Engineer: The target is an endonuclease: MTRINVVPPSELHDKHLLAEYRELPRVFGASKKWHARGGRVRDLPKTYRLGKGHVLFFYDKLQFCFSRQMAIYKECKRRGFNVQYAPSHDLIGWAPNYLLGNYLPTRAALRINRQRIRERLATMKA
The starting minibinder is: MKIDLAPVAEYFKISKEEMEKRYGKELGEMYAKDKEGIEISGELEVTRKEFKLYIKILEALAKL

Predicted starting complex, target first:
């Protein structure tokens, strides 16, 4: 299961959308702990990837993560899901400016993410 | 620091007047400046205070 997708939330099957709704907000606490331990931006992965470093890639892109959390929440509501936790500014209020980056998904990141989504959908139908 | 105004422009399509009514004149001016100065997915240079206000507005808009 991909914890943080980069495709538009509308492309996600219900199960994948709800999984990201639960998992994406964990990045804020993980980034906070990493920062408190002296984490350095230069040591973060440079590209979106699956597996090792998947979440780590986002530790300095917290504006992207918050905006995506909002988009995921809105899509859940649009589909009629009873999701109880709206995005909260408390999740990123602790962060220094250099961790509040944006991110524009690259063609490579979208391809990687869409391929994994196709693989997971095929497994679900098998 | 910079913000991406794509979520506001794409998801909420809210007028300057309504922004000012709900969130105050300062934010309405920030929203109008975005409309005047950048592409739909462009970035806007902001202060830390403006960033925090922007995040609170996104939070509120997500609940509409």
């Amino acid at each position: 299961m991909t914890r943080i997708n980069v495709v538009p939330p509308s492309e996600l099957h219900d199960k994948h959308l709800l999984a990201e709704y639960r998992e994406l907000p964990r990045v804020f606490g993980a980034s906070k702990k990493w920062h408190a331990r002296g984490g350095r931006v230069r040591d973060l992965p440079k590209t979106y990837r699956l597996g090792k470093g998947h979440v780590l890639f986002f530790y300095d892109k917290l504006q992207f993560c918050f905006s995506r959390q909002m988009a995921i929440y809105k899509e859940c509501k649009r589909r009629g899901f009873n999701v109880q936790y709206a995005p909260s500014h408390d999740l990123i209020g602790w962060a220094p400016n250099y961790l509040l980056g944006n991110y524009l998904p690259t063609r490579a990141a979208l391809r990687i993410n869409r391929q994994r989504i196709r693989e997971r959908l095929a497994t679900m139908k098998a | 620091m910079k913000i991406d105004l794509a979520p506001v422009a794409e998801y909420f399509k809210i007028s300057k007047e309504e922004m000012e009514k709900r969130y105050g004149k300062e934010l309405g001016e920030m929203y109008a400046k975005d409309k005047e100065g950048i592409e739909i997915s462009g970035e806007l240079e902001v202060t830390r205070k403006e960033f925090k206000l922007y995040i609170k507005i996104l939070e509120a808009l997500a609940k509409l």

Analyst: All the structures and binding changes here are predictions, not measurements.

Engineer: The first round is Lys35Arg/Lys52Asn, at binder positions with no steady target contact. I'm tempted to drop it. Would I miss a better binder?

Analyst: Yes, predicted binding improves, so it becomes the best design so far. Neither new residue engages the target, and binder Glu59 loses contact with target Pro87, so the contacts don't explain the gain.

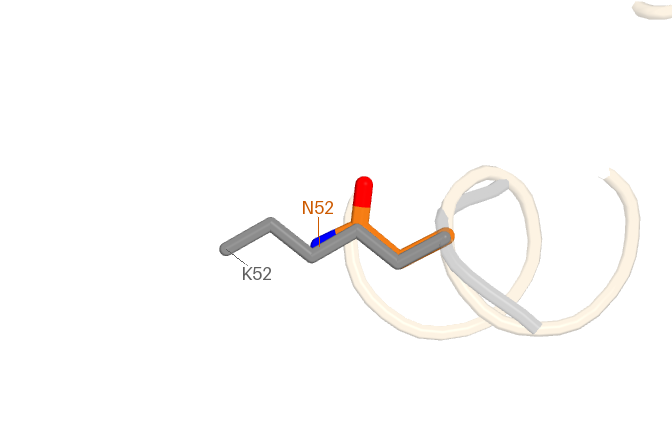
Lys52Asn has no target residue close enough to draw; close-ups show old side chains gray, new ones orange and target residues blue. In every panel, a dashed line is a polar contact in that particular model; the text follows the consensus of the predictions, so the two can differ.

Engineer: In the binder's fourth helix, Lys56 rests on target His89 and Lys63 on target Ala86. Is Lys56Leu/Lys63His an improvement over the best design so far?

Analyst: No, it's a predicted step backward, with no reliable placement on the target. Long, flexible lysines may suit these spots better, though either substitution could be responsible.

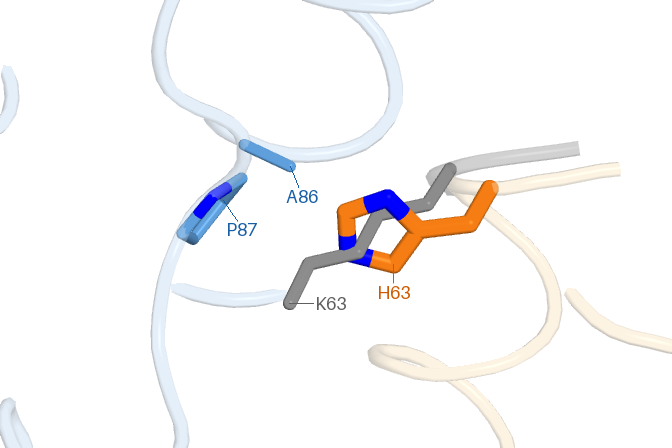
Lys63His with target Ala86 and Pro87.

Engineer: Next is Met1Leu/Arg48Leu/Lys56Gln. Met1 touches target Asn97 and Leu100, and Lys56 touches His89. Arg48 hydrogen-bonds to target Asn97 and the backbone of Gly93 and Ala95. Which design binds more tightly?

Analyst: The best design so far, by a wide predicted margin. The variant's pose is uncertain. Leucine's side chain cannot donate arginine's hydrogen bonds, which is one plausible cause.

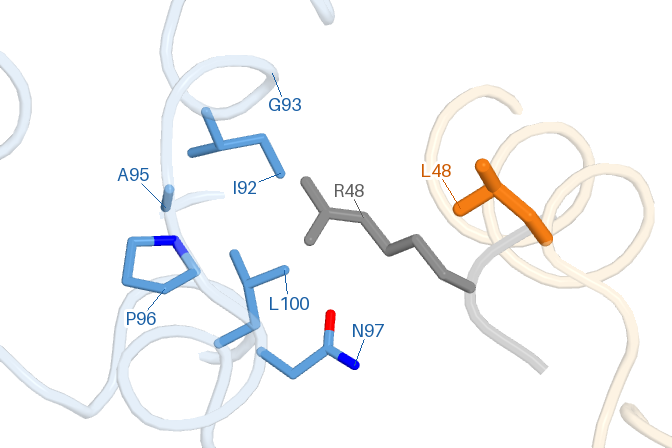
Arg48Leu, overlaid on the earlier pose, with target Gly93, Ala95 and Asn97.

Engineer: Binder Ile3 grazes target Gln63, while Phe51 lies against Gln63, Ile92 and Leu100. Does Ile3Val/Phe51Trp affect binding?

Analyst: It seems to: predicted binding weakens sharply, and no dependable complex emerges. Tryptophan's double ring may be too bulky here, although the valine isn't cleared.

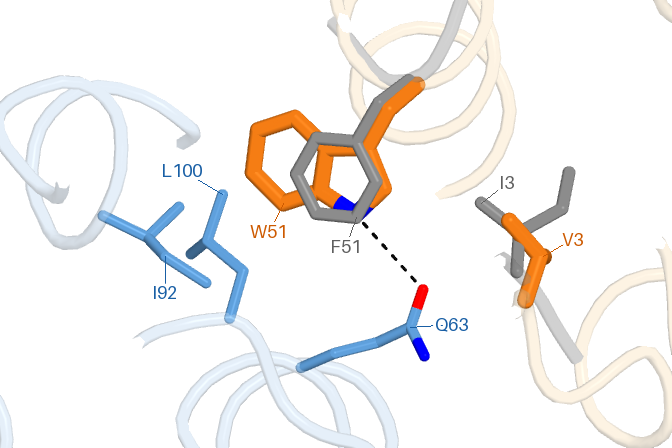
Ile3Val/Phe51Trp with target Gln63, Ile92 and Leu100.

Engineer: Binder Glu10 has no steady contact, and Ile55 sits against target Phe66, His89 and Ile92. Would skipping Glu10Pro/Ile55Leu cost me a better binder?

Analyst: Yes, it's predicted to bind better, and we carry it forward. Leu55 keeps the same partners, and Pro10 makes no steady contact. Binder Val8 gains target Ser67 and Met70, and Tyr11 gains Lys74, while Leu58 and Glu59 lose some packing. The first helix may sit more snugly, but neither substitution can take sole credit.

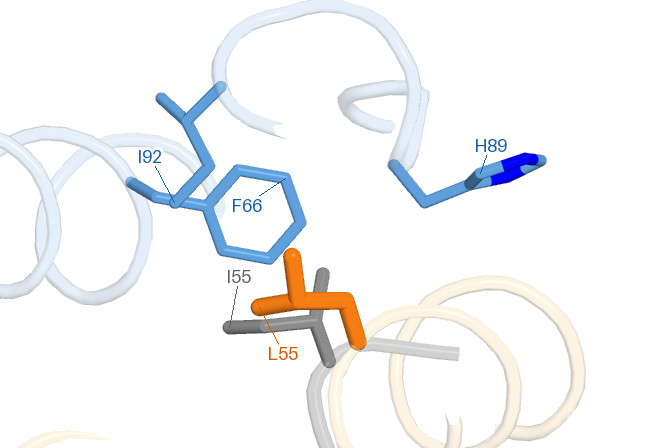
Ile55Leu with target Phe66, His89 and Ile92.

Engineer: Arg48 still bonds to the target's Gly93 to Asn97 stretch, and Leu58 now only brushes target Phe66 and Met70. Does Arg48Gly/Leu58Ala improve on the best design so far?

Analyst: No, predicted binding falls steeply, with no clear docking. Both side chains are cut back, probably sacrificing hydrogen bonds and hydrophobic bulk together.

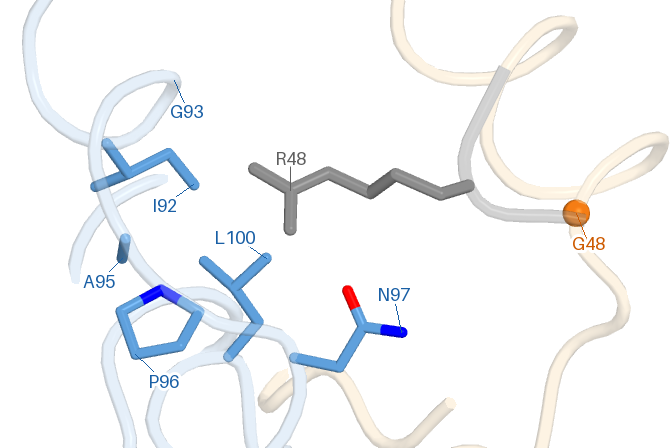
Arg48Gly, overlaid on the earlier pose, with target Gly93, Ala95 and Asn97.

Engineer: Take Asp4Ile/Pro7Asn/Arg48Glu. Asp4 hydrogen-bonds to target Asn102 and, through backbone, to Gln63. Pro7 touches target Ser67, and Arg48 holds its usual partners. Which design binds tighter?

Analyst: The best design so far is predicted to be far ahead, and the variant can't be placed reliably. Glutamate would likely repel the backbone carbonyls that arginine can bond to, and isoleucine removes a polar group beside Asn102.

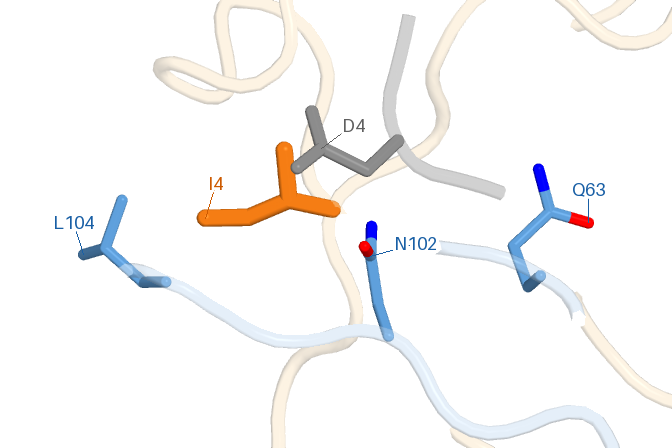
Asp4Ile with target Gln63, Asn102 and Leu104.

Engineer: Phe12 touches target Met70, Leu58 skims Phe66 and Met70, and Ala62 nestles against Met70 and Tyr73. Does Phe12Tyr/Leu58Ile/Ala62Lys change binding?

Analyst: Apparently so: modelled binding is much weaker, and the pose is unresolved. All three sit near target Met70, and a long lysine may not fit where alanine did.

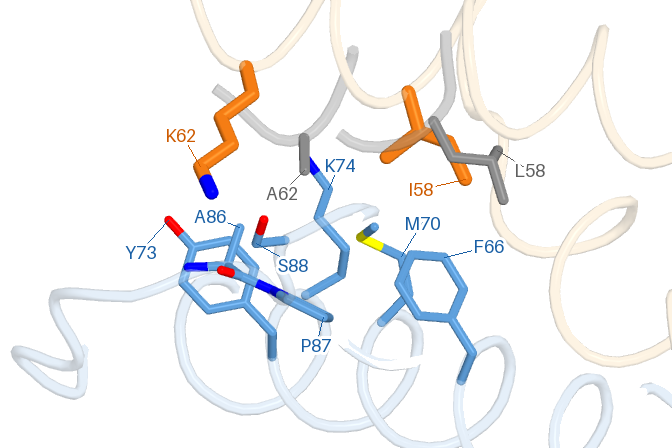
Leu58Ile/Ala62Lys, overlaid on the earlier pose, with target Phe66, Met70 and Tyr73.

Engineer: Asp4Arg/Arg48Pro replaces the binder's links to target Asn102 and to the Gly93 to Asn97 stretch. Would I lose a better binder by dropping it?

Analyst: No, drop it; predicted binding declines greatly, without a trustworthy pose. Proline cannot supply arginine's bonds and may distort the fourth helix. The charge reversal at position 4 could contribute.

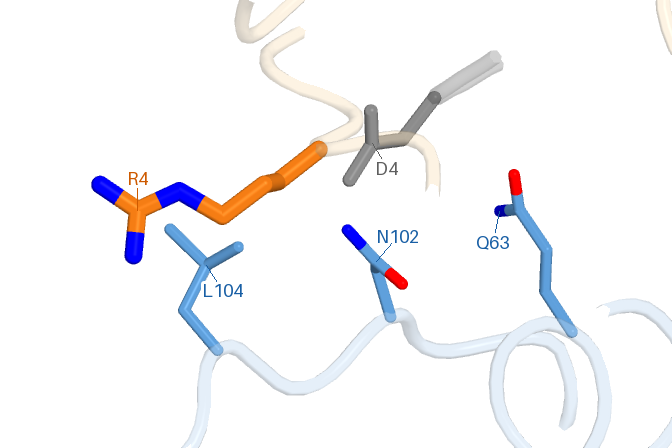
Asp4Arg, overlaid on the earlier pose, with target Gln63, Asn102 and Leu104.

Engineer: Val8 meets target Ser67 and Met70, Tyr54 just reaches Ser67, and Leu55 covers Phe66, His89 and Ile92. Is Val8Tyr/Tyr54His/Leu55Lys an improvement?

Analyst: No, it's a large predicted setback, with the binder's position left in doubt. Lysine would put a charge on a mostly hydrophobic patch, and tyrosine may crowd valine's space.

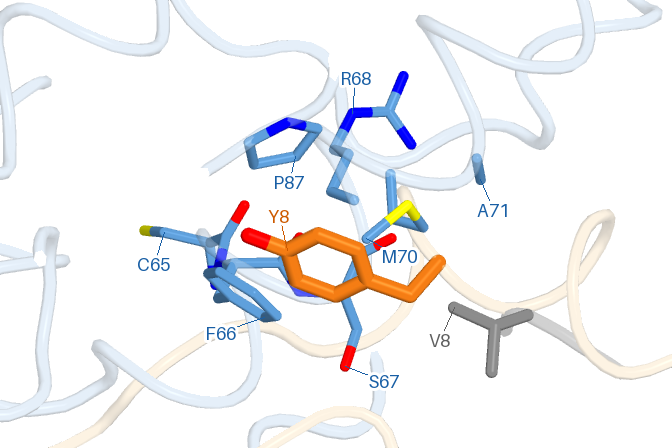
Val8Tyr, overlaid on the earlier pose, with target Ser67, Met70 and Ala71.

Engineer: Val8Gln/Glu43Gln changes that same valine and a binder strand residue that hydrogen-bonds to target Asn102. Which binds more tightly, this or the best design so far?

Analyst: The best design so far, by prediction. Gln8 leaves target Met70 and only grazes Ser67, while Gln43 loses the Asn102 bond. Binder Leu58 gains Phe66, but Met1, Lys2 and Pro7 each lose a contact. Glutamine may be too polar for the Met70 surface.

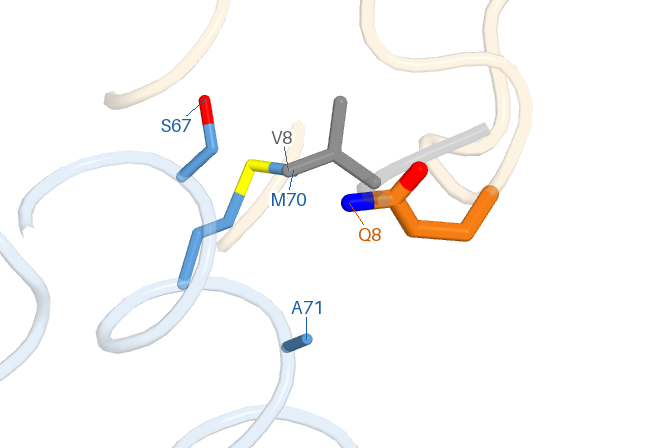
Val8Gln with target Ser67, Met70 and Ala71.

Engineer: Now Tyr11Lys/Arg48Met/Glu59Thr. Tyr11 lies along target Ala71 and Lys74 and bonds to Glu75. Glu59 touches target Ser88 and bonds to His89, and Arg48 has its usual partners. Is binding affected?

Analyst: It seems so: computed binding drops heavily, and no convincing complex forms. Methionine has length but lacks arginine's donors, and threonine may be too short to reach His89.

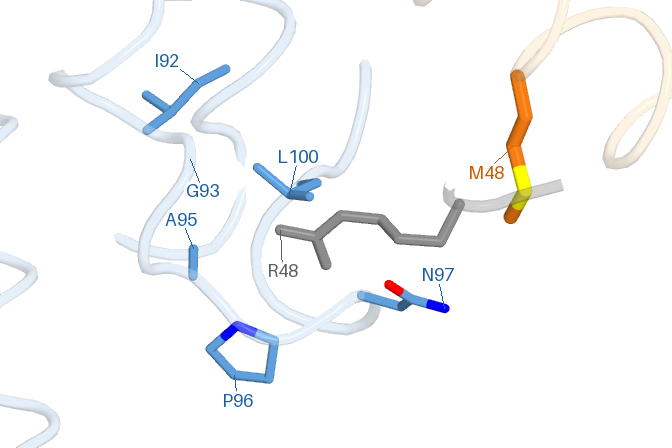
Arg48Met, overlaid on the earlier pose, with target Gly93, Ala95 and Asn97.

Engineer: Arg48His/Lys56Thr alters the binder's contacts with the target's Gly93 to Asn97 stretch and His89. If I leave it out, do I miss a better binder?

Analyst: No, it's expected to bind far worse, and its placement is unreliable. Histidine can donate hydrogen bonds, but probably lacks the reach to bridge arginine's partners. Threonine is likewise shorter than lysine.

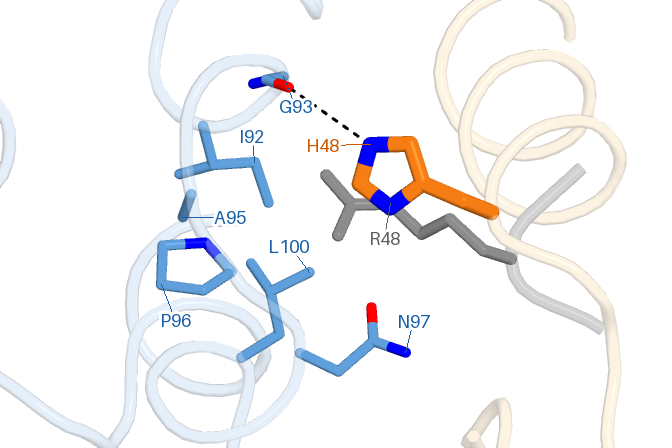
Arg48His with target Gly93, Ala95 and Asn97.

Engineer: Met1 and Arg48 both meet target Asn97, Met1 also touches Leu100, and Glu59 bonds to His89. Does Met1Tyr/Arg48Glu/Glu59Asn beat the best design so far?

Analyst: No, it falls far behind in the predictions, again without a settled pose. Every variant replacing Arg48 has fared badly, suggesting its bonds matter, though it has never been changed alone.

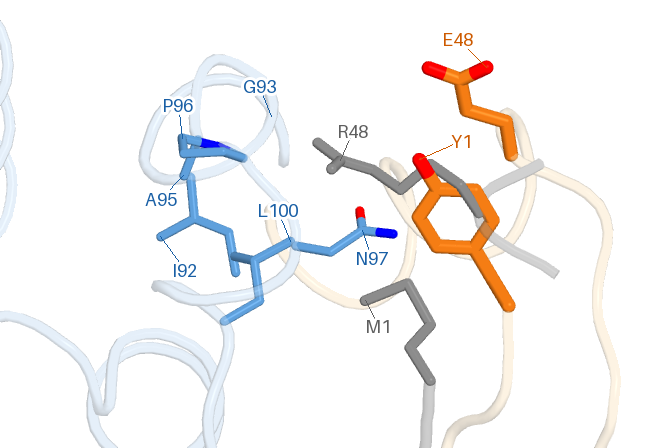
Met1Tyr/Arg48Glu, overlaid on the earlier pose, with target Gly93, Asn97 and Leu100.

Engineer: Tyr11 contacts target Ala71, Lys74 and Glu75, and Ala62 contacts Met70 and Tyr73. Does Tyr11Ile/Ala62Leu or the best design so far bind tighter?

Analyst: The best design so far, by a large predicted margin. Ile11 touches target Met70, Ala71 and Lys74, with a backbone bond to Lys74, but loses Glu75. Leu62 adds Lys74 and Pro87, while binder Phe12 leaves Met70. Crowding is possible, but the contacts don't readily explain so large a loss.

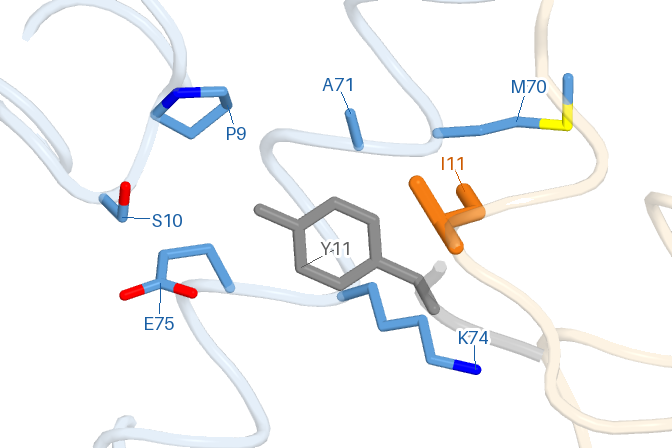
Tyr11Ile with target Met70, Ala71, Lys74 and Glu75.

Engineer: Binder Ala6 and Gly37 have no steady contacts, and Phe51 lies against target Gln63, Ile92 and Leu100. Does Ala6Lys/Gly37Ala/Phe51His affect binding?

Analyst: It seems to: predicted binding improves greatly, making this the best design so far. His51 keeps only Leu100, and Lys6 and Ala37 stay off the target. Binder Tyr11 gains Met70 and Leu58 regains Phe66 and Met70, though Pro7's Ser67 contact and the bonds from Asp4 to Asn102 and Tyr11 to Glu75 disappear. The smaller ring may let the fourth helix settle, and alanine may steady the third, but their effects can't be separated.

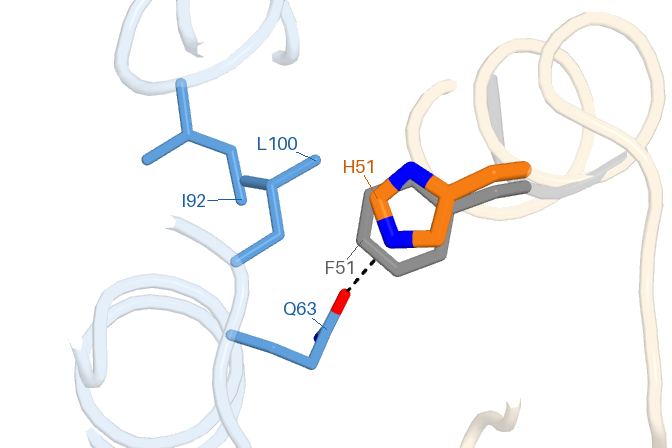
Phe51His with target Gln63, Ile92 and Leu100.

Engineer: Lys56 rests on target His89, and Ala62 on Met70, Tyr73 and Pro87. I'm inclined to set Lys56His/Ala62Met aside. Would I miss a better binder?

Analyst: No, predicted binding declines sharply, and the pose becomes uncertain. Methionine may overfill alanine's space, consistent with the lysine and leucine variants, though losing Lys56 could also matter.

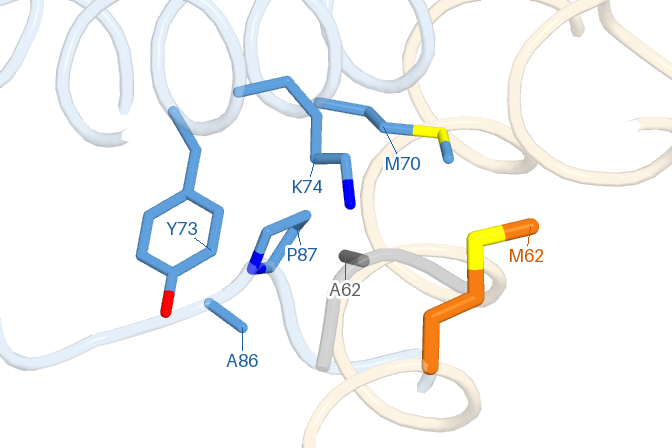
Ala62Met, overlaid on the earlier pose, with target Met70, Tyr73 and Pro87.

Engineer: Which design is best overall?

Analyst: The one carrying Ala6Lys/Glu10Pro/Lys35Arg/Gly37Ala/Phe51His/Lys52Asn/Ile55Leu. It has a confidently modelled interface and is predicted to bind far better than the start.
Its sequence is: MKIDLKPVAPYFKISKEEMEKRYGKELGEMYAKDREAIEISGELEVTRKEHNLYLKILEALAKL

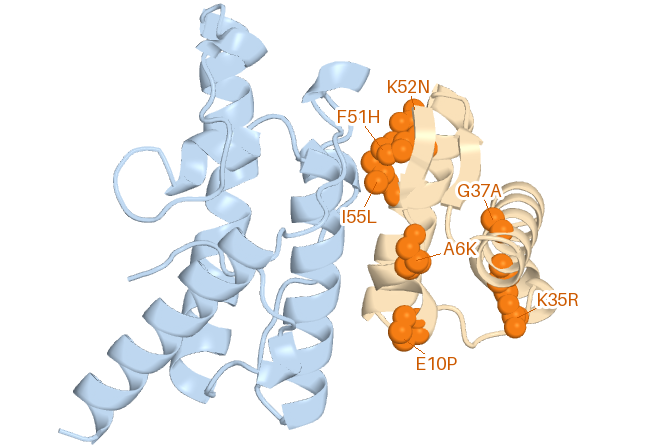
The final complex, with the target pale blue, the binder pale orange and side chains that differ from the start as orange spheres.

Engineer: What does this target want from a binder?

Analyst: The predictions favor hydrophobic packing around target Phe66, Met70 and Ile92, supplied by binder Val8, Tyr11, Leu55, Leu58 and a small Ala62. They favor arginine at 48 for hydrogen bonds to target Gly93, Ala95 and Asn97, with Met1 and a modest ring such as His51 against Leu100. Target His89 appears to suit Glu59 for hydrogen bonding and Lys56 for packing, with Lys63 nearby on Ala86.

Since substitutions always came in groups, these preferences are inferences. The predictions argue against replacing Arg48 or Lys56, enlarging positions 51 or 62, and putting polar or charged side chains at 8 or 55.